Residue replacements in a minibinder against a NUDIX domain-containing protein

The target was a NUDIX domain-containing protein from the Bacteroidota/Chlorobiota group.

Target sequence: MKKLIDVYPYRVDGKNVEFLILKRSSKKIYAHQWRMVGGKVQENEQYWKAALRELKEEISISPIKFWTVPSLNNFYEHSSDSIHHIPAFAAQMDSNDDNISLDDEHSGYYWVKADQINEYIHWPEQRRLIKMIDDILTNQQILPEWIIDIK

Starting binder sequence: GLGKFLKLAYSYAAEEIPDEELFEEYLADKGIEDEEDESVTEAEKELDAMLMAKDFIAWAKANQ

Predicted complex (target, then binder):
């Protein structure tokens, strides 16, 4: 069973919350499709460390706050008879840091509001998790035990 | 020949447009290359194949 993680980078500017989505390059199987940050957990790697590594690899900047979302990207895959439990992490990026540098797997990025996400992200659980994060941020409900110390 | 993912996408499209040569023209027009991505589950690959098939069908109708 592959161990996977999803990362939901966001920025906050006043009341505006925007999520970072990445465009797949034409060299990849899902060319020109939009995706969140994500990837495989390496052998002997903790899930949250894999999330930070993938974020750094894909966009080259570090978050100012990093927390575990209190839900998972969950689904049953009948073709493999597998149940997937994919941990979700939210990563606050500095709204004044424009130094995103993409790896060669991605050809572009946008910052989008939660109410625009369905135009780009099609996976239902990811849509649900983005709206959950947006609601948590809007209501200032990040619990201290969700925050991961990355210093 | 087409790799596994692109064959899957074409299989969804072929019920409406059974024209593999036209599908290959679509891929060239969009600059799409068939490269495996290990970070994606099989269920997500199926969704992406269906989305590509729909995009191809729309493209084909717009270009005919």
């Amino acid at each position: 069973m592959k161990k996977l993680i999803d990362v939901y980078p966001y920025r906050v500017d006043g009341k505006n919350v925007e999520f970072l989505i990445l465009k797949r390059s034409s060299k990849k199987i899902y060319a020109h499709q939009w995706r969140m940050v994500g990837g495989k957990v390496q052998e002997n790697e903790q899930y949250w460390k894999a999330a930070l590594r993938e974020l750094k690899e894909e966009i080259s900047i570090s978050p100012i706050k990093f927390w575990t979302v209190p839900s998972l990207n969950n689904f049953y895959e009948h073709s493999s008879d597998s149940i997937h439990h994919i941990p979700a992490f939210a990563a606050q990026m500095d709204s004044n840091d424009d130094n995103i540098s993409l790896d060669d797997e991605h050809s572009g990025y946008y910052w989008v509001k939660a109410d625009q996400i369905n135009e780009y992200i099609h996976w239902p659980e990811q849509r649900r998790l983005i709206k959950m994060i947006d609601d948590i941020l809007t209501n200032q409900q990040i619990l201290p035990e969700w925050i991961i110390d990355i210093k | 020949g087409l790799g596994k993912f692109l064959k899957l996408a074409y299989s969804y499209a072929a019920e409406e447009i059974p024209d593999e040569e036209l599908f290959e023209e679509y891929l060239a027009d969009k600059g799409i290359e068939d490269e495996e991505d290990e970070s994606v589950t099989e269920a997500e690959k199926e969704l992406d194949a269906m989305l590509m098939a729909k995009d191809f069908i729309a493209w084909a109708k717009a270009n005919q």

Each effect below reflects how a model rated a predicted interface, so structures and outcomes alike were computed, not measured.

The first candidate carried L47T, replacing a leucine in the binder's third helix that lay against target H122 and W123. The modelled interface deteriorated, and the starting design remained the running best. The candidate could not be placed reliably, but a polar hydroxyl probably suited these two rings less well than a purely hydrocarbon side chain.

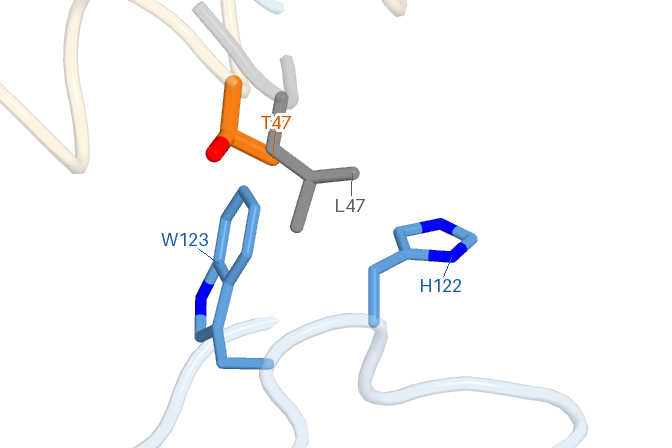
L47T beside target H122 and W123, with the old side chain gray, the new one orange and target residues blue. Dashes in these pictures mark polar contacts in a single prediction; some don't hold up in repeat predictions, and the text doesn't count them.

V40F replaced a binder loop valine that touched target Y30. Predicted affinity was essentially unchanged, and the replacement was not kept. The binding geometry was too uncertain to show what the larger ring contacted.

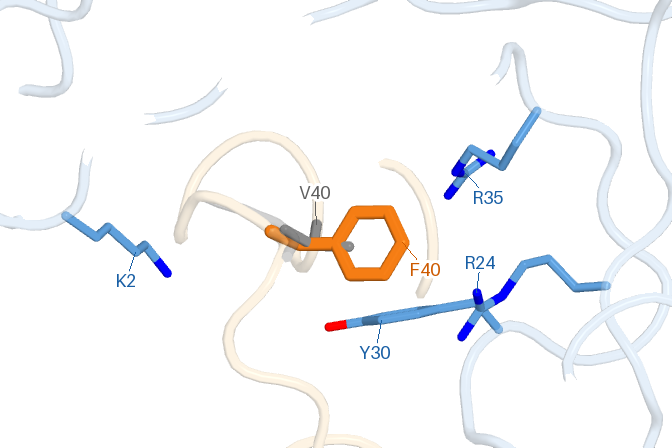
V40F with target K2, R24, Y30 and R35.

The next candidate combined E35D+V40F+D48Y. In the binder loop, E35 rested on target K28 and V40 on target Y30, while D48 in the third helix touched target Y30 and Q33 and formed a salt bridge with R35. The combination was predicted to boost binding and became the running best. D35 stayed on K28, F40 spread across target R24, I29, Y30 and R35 with a backbone hydrogen bond to K2, and Y48 covered Y30, Q33 and R35. Binder E44 took over the salt bridge to R35, although binder D37 lost one to R24. Aromatic rings can pack well against tyrosine and arginine, which may explain the gain. Since V40F alone had been neutral, at least one other replacement seemed necessary.

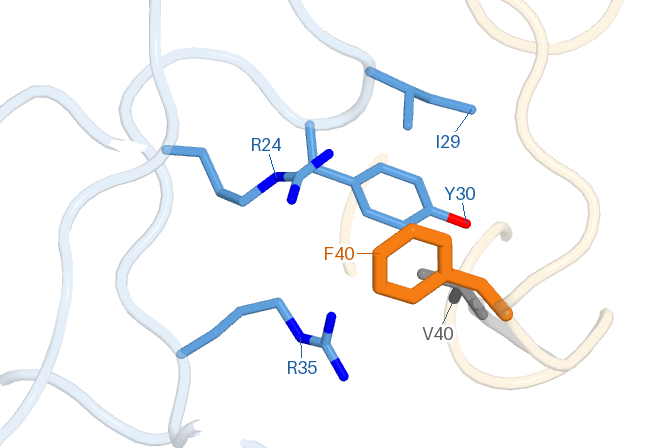
V40F within E35D+V40F+D48Y, with target R24, I29, Y30 and R35.

A43N+E46R altered the binder's third helix. A43 sat against target F75, E77 and W123 and made a backbone hydrogen bond to E77, whereas E46 had no steady partner. Predicted affinity fell sharply, and the pair was dropped. No dependable placement emerged. Asparagine may have crowded the space alanine occupied, though a contribution from R46 could not be excluded.

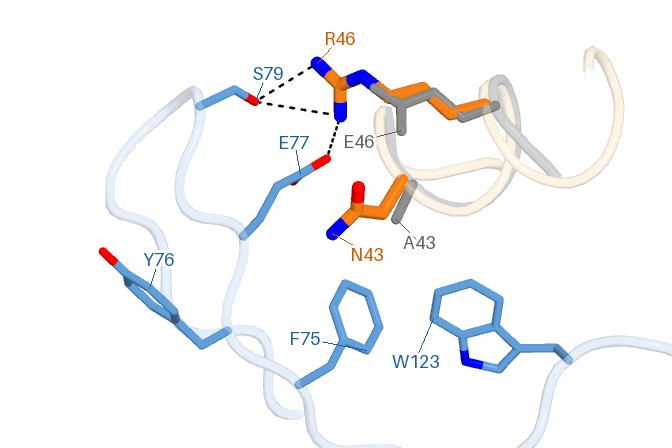
A43N+E46R near target F75, Y76, E77, S79 and W123.

K30E+L47V changed a lysine in the binder's second helix, linked to target H32 by a backbone hydrogen bond, and the leucine on target H122 and W123. This candidate was far inferior by the score and was set aside. Its contacts were unresolved, and the charge reversal could not be separated from the shortening at position 47.

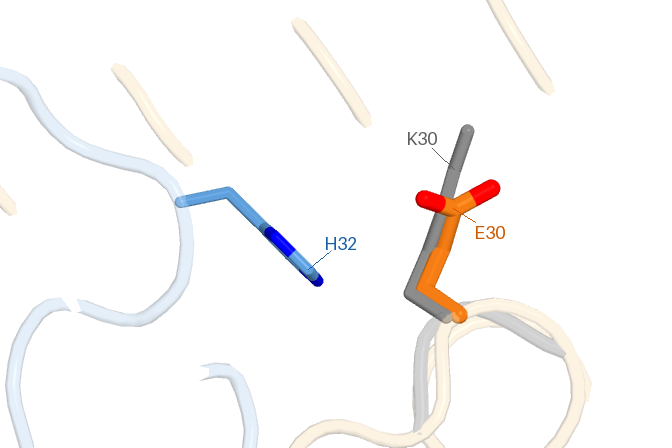
K30E near target H32, with the variant overlaid on the earlier design's pose.

E44K reversed the charge of the third-helix glutamate that paired with target R35. The replacement was predicted to diminish binding and was not retained. Although the model gave no firm arrangement, lysine presumably exchanged attraction to the arginine for repulsion.

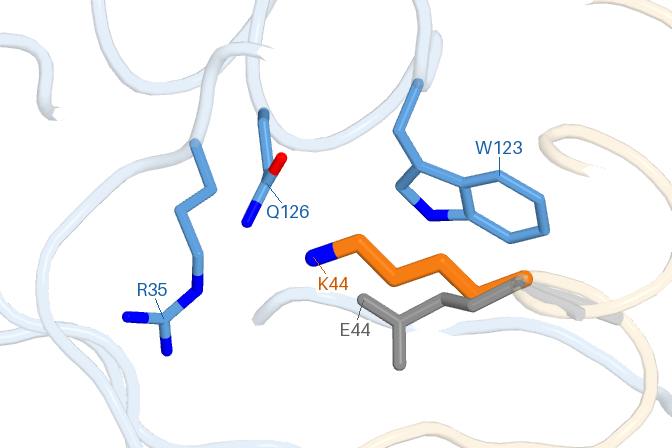
E44K with target R35, W123 and Q126.

E42P+L47M+Y48L altered three sites in the same helix. Binder E42 touched target E77 and made a backbone hydrogen bond to it, L47 met target H122 and W123, and Y48 covered target Y30, Q33 and R35. The modelled interface deteriorated greatly, leaving the running best unchanged. The docking was uncertain. Proline lacks a backbone amide hydrogen and leucine lacks tyrosine's broad ring, so either might have cost contacts, and methionine's part was unknown.

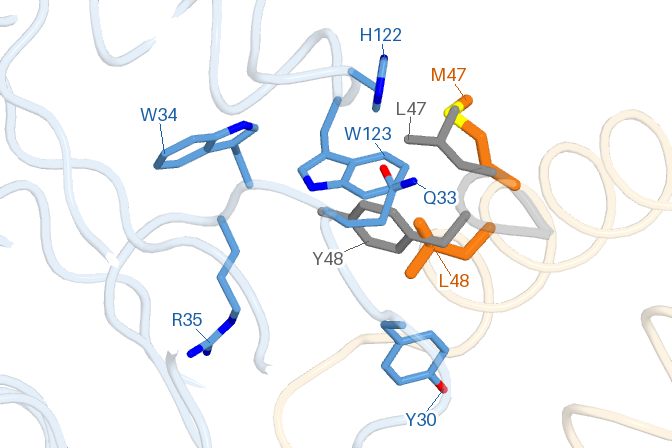
Y48L and L47M with target Y30, Q33, W34, R35, H122 and W123.

L47Y placed an aromatic ring where binder leucine met target H122 and W123. The candidate was expected to be a weaker binder and was discarded. With no trustworthy complex to inspect, one possibility was that tyrosine was too bulky for the site.

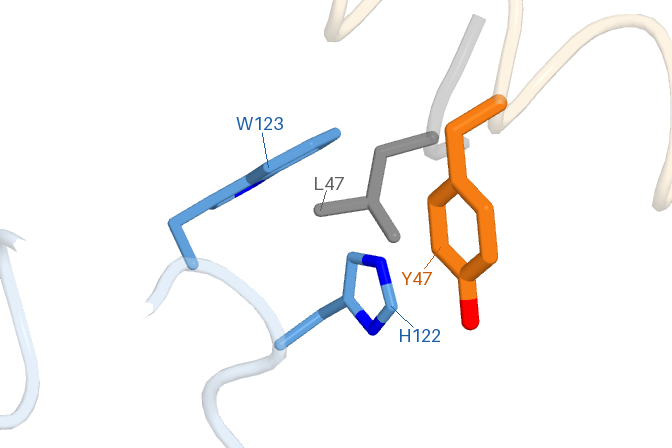
L47Y beside target H122 and W123.

In E33Q+A43D, the original loop glutamate touched target K27 and shared a hydrogen bond between backbones with target S26, while the alanine lay against target F75, E77 and W123. A large fall in predicted affinity followed, and neither replacement was kept. The orientation was unresolved, but aspartate would put a negative charge near E77 and a larger group between two aromatic rings. This agreed with the A43N+E46R result, although neither candidate isolated position 43.

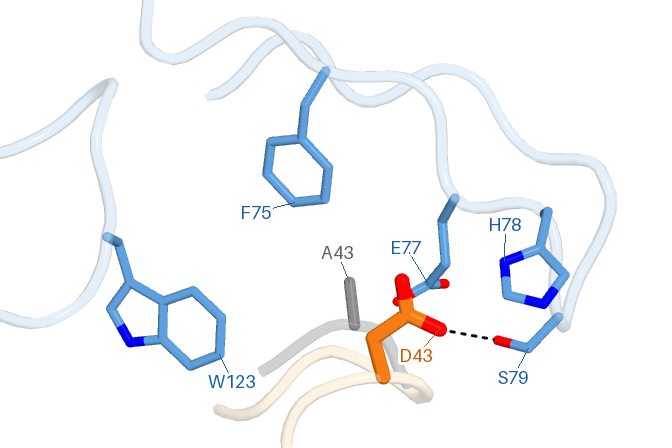
A43D with target F75, E77, H78, S79 and W123.

D37P+K45R+L47I spanned the binder's loop and third helix. D37 touched target I29 and lay near the like-charged E105, K45 rested on target Y30 with a backbone hydrogen bond to it, and L47 met target H122 and W123. The candidate was expected to be a much weaker binder and was not pursued. Proline might have distorted the loop, but without a credible complex the cause remained open.

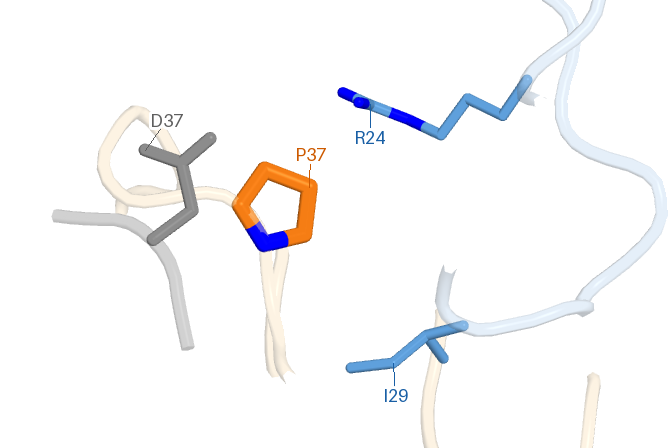
D37P near target R24 and I29.

K30I+I32Y+E44Y replaced the binder lysine whose backbone bonded to target H32, a loop isoleucine on target A31 and H32, and the glutamate paired with target R35. By the score it was greatly inferior, and the running best stood. New contacts could not be assigned. Losing the negative charge at position 44 plausibly contributed, consistent with E44K.

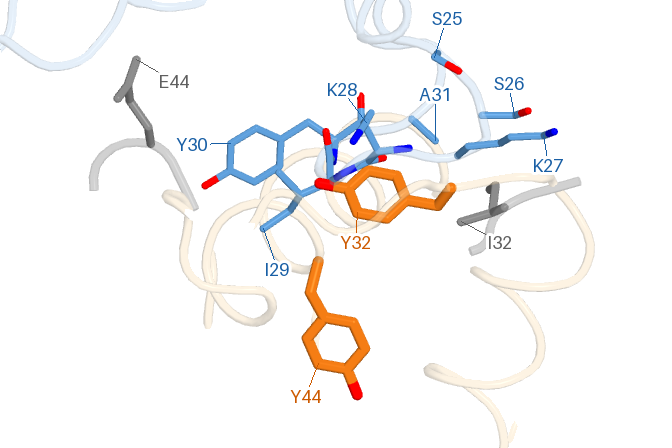
I32Y and E44Y with target S25, S26, K27, K28, I29, Y30 and A31, the variant overlaid on the earlier design's pose.

I32Y+L51G changed the isoleucine on target A31 and H32 together with a third-helix leucine on target Q33 and H122. Predicted affinity fell, and the pair was rejected. The model did not settle on a placement. Glycine offers no side chain for packing and tends to destabilize helices, though the added bulk at position 32 may also have mattered.

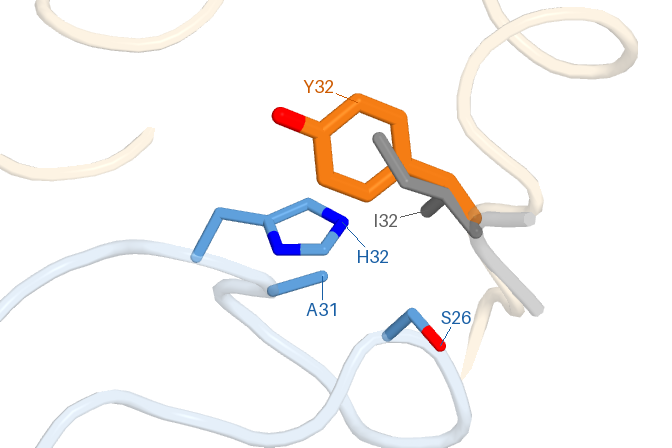
I32Y with target S26, A31 and H32.

E38D+L51V shortened two binder side chains. E38 in the loop made a backbone hydrogen bond to target K2, and L51 touched target Q33 and H122. The modelled interface improved markedly, making this the running best. D38 kept the bond to K2 and added a salt bridge to target K40, while V51 retained both of leucine's partners. Binder E44 gained contact with target Y30, binder K45 with target I29, and binder Y48 made a backbone hydrogen bond to target Q33, although binder E42 no longer packed against E77. The shorter side chains may have let the binder seat more closely, but their separate effects were unknown.

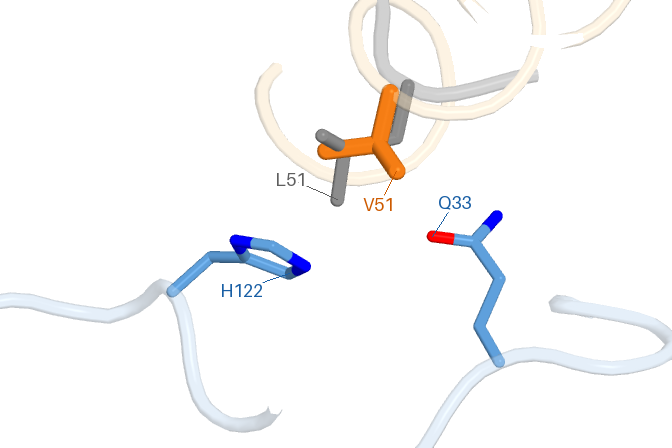
L51V beside target Q33 and H122.

F40M+K45Q replaced the loop phenylalanine on target I29, Y30 and R35 and the helical lysine on target I29 and Y30. The pair was predicted to diminish binding and was not carried forward. Both new side chains packed only against Y30, though the backbone bond from position 40 to target K2 survived. Binder E44 lost Y30 and its salt bridge to R35, touching target W123 instead, and binder Y48 also left R35. The phenyl ring may have helped organize this cluster, although K45Q could have shared responsibility.

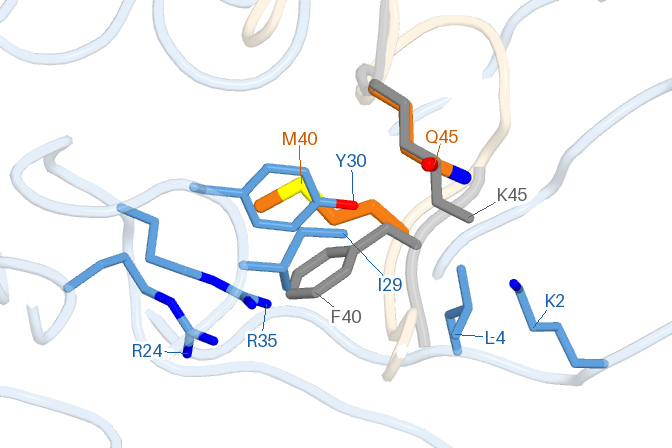
F40M+K45Q with target K2, L4, R24, I29, Y30 and R35.

D35E+F40Y+E46K changed three binder residues. D35 touched target K28 and hydrogen-bonded to the backbone of I29, F40 lay on target I29, Y30 and R35, and E46 only grazed target S79. The candidate was inferior by the score and was dropped. Y40 preserved the ring's contacts and added a hydrogen bond to target R24, but E35 merely brushed I29, K46 made only marginal contacts, and binder E42 lost its backbone bond to target E77. The lost contacts may have outweighed the new one, with glutamate perhaps too long to mimic D35.

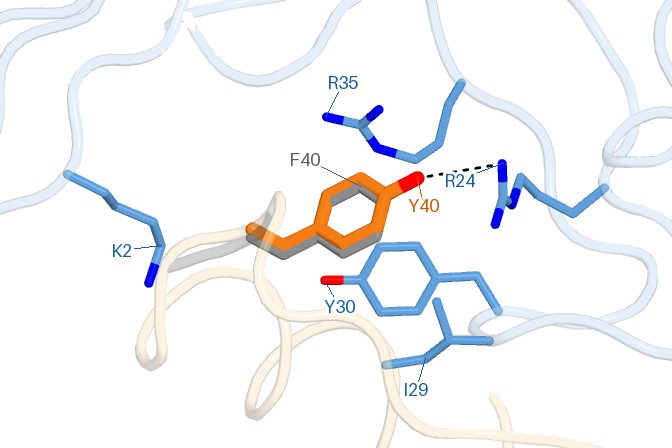
F40Y with target K2, R24, I29, Y30 and R35.

L47V, previously paired with K30E, was applied alone to the running best, where leucine still met target H122 and W123. The candidate was expected to be a stronger binder and was adopted. V47 kept both partners, and binder E44 gained a hydrogen bond to target Y30. Valine resembles threonine in shape but lacks its hydroxyl, suggesting that a compact nonpolar group suited the site. The earlier loss with K30E+L47V could have reflected K30E or the different surrounding sequence.

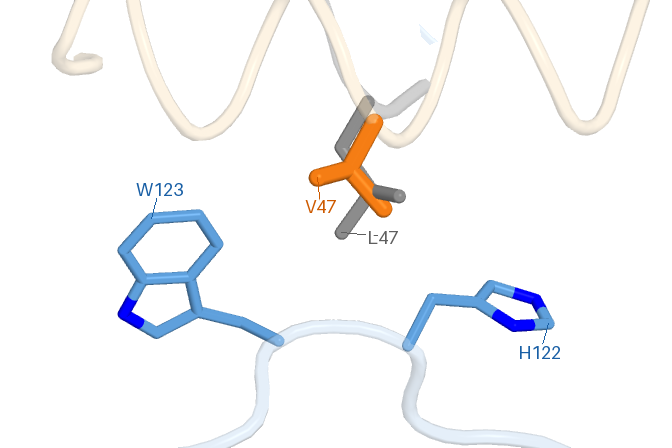
L47V beside target H122 and W123.

The best design overall carried E35D+E38D+V40F+L47V+D48Y+L51V. Its interface was modelled with confidence, and its predicted affinity was far above that of the starting design.

Final binder sequence: GLGKFLKLAYSYAAEEIPDEELFEEYLADKGIEDDEDDSFTEAEKEVYAMVMAKDFIAWAKANQ

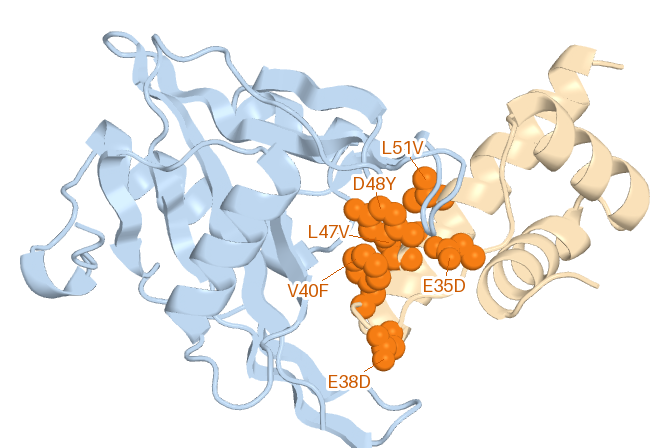
The whole final complex, with the target pale blue, the binder pale orange and side chains that differ from the start as orange spheres.

For this target, the predictions favored an interface carried by the binder's third helix and the loop before it. They favored aromatic side chains at binder positions 40 and 48 around target Y30 and R35, a negative charge at 44 to pair with R35, and compact nonpolar residues at 47, against target H122 and W123, and 51, against Q33 and H122. Short acidic residues suited position 35, beside target K28 and I29, and position 38, beside target K40, while alanine at 43 fitted among target F75, E77 and W123. Apart from positions 44 and 47, these preferences were inferred from combined replacements. The clearest choices to avoid were lysine at 44 and threonine or tyrosine at 47. Larger polar residues at 43, proline at 37 or 42, glycine at 51, tyrosine at 32 and replacements of binder K30 or K45 appeared only in disfavored combinations and warranted caution.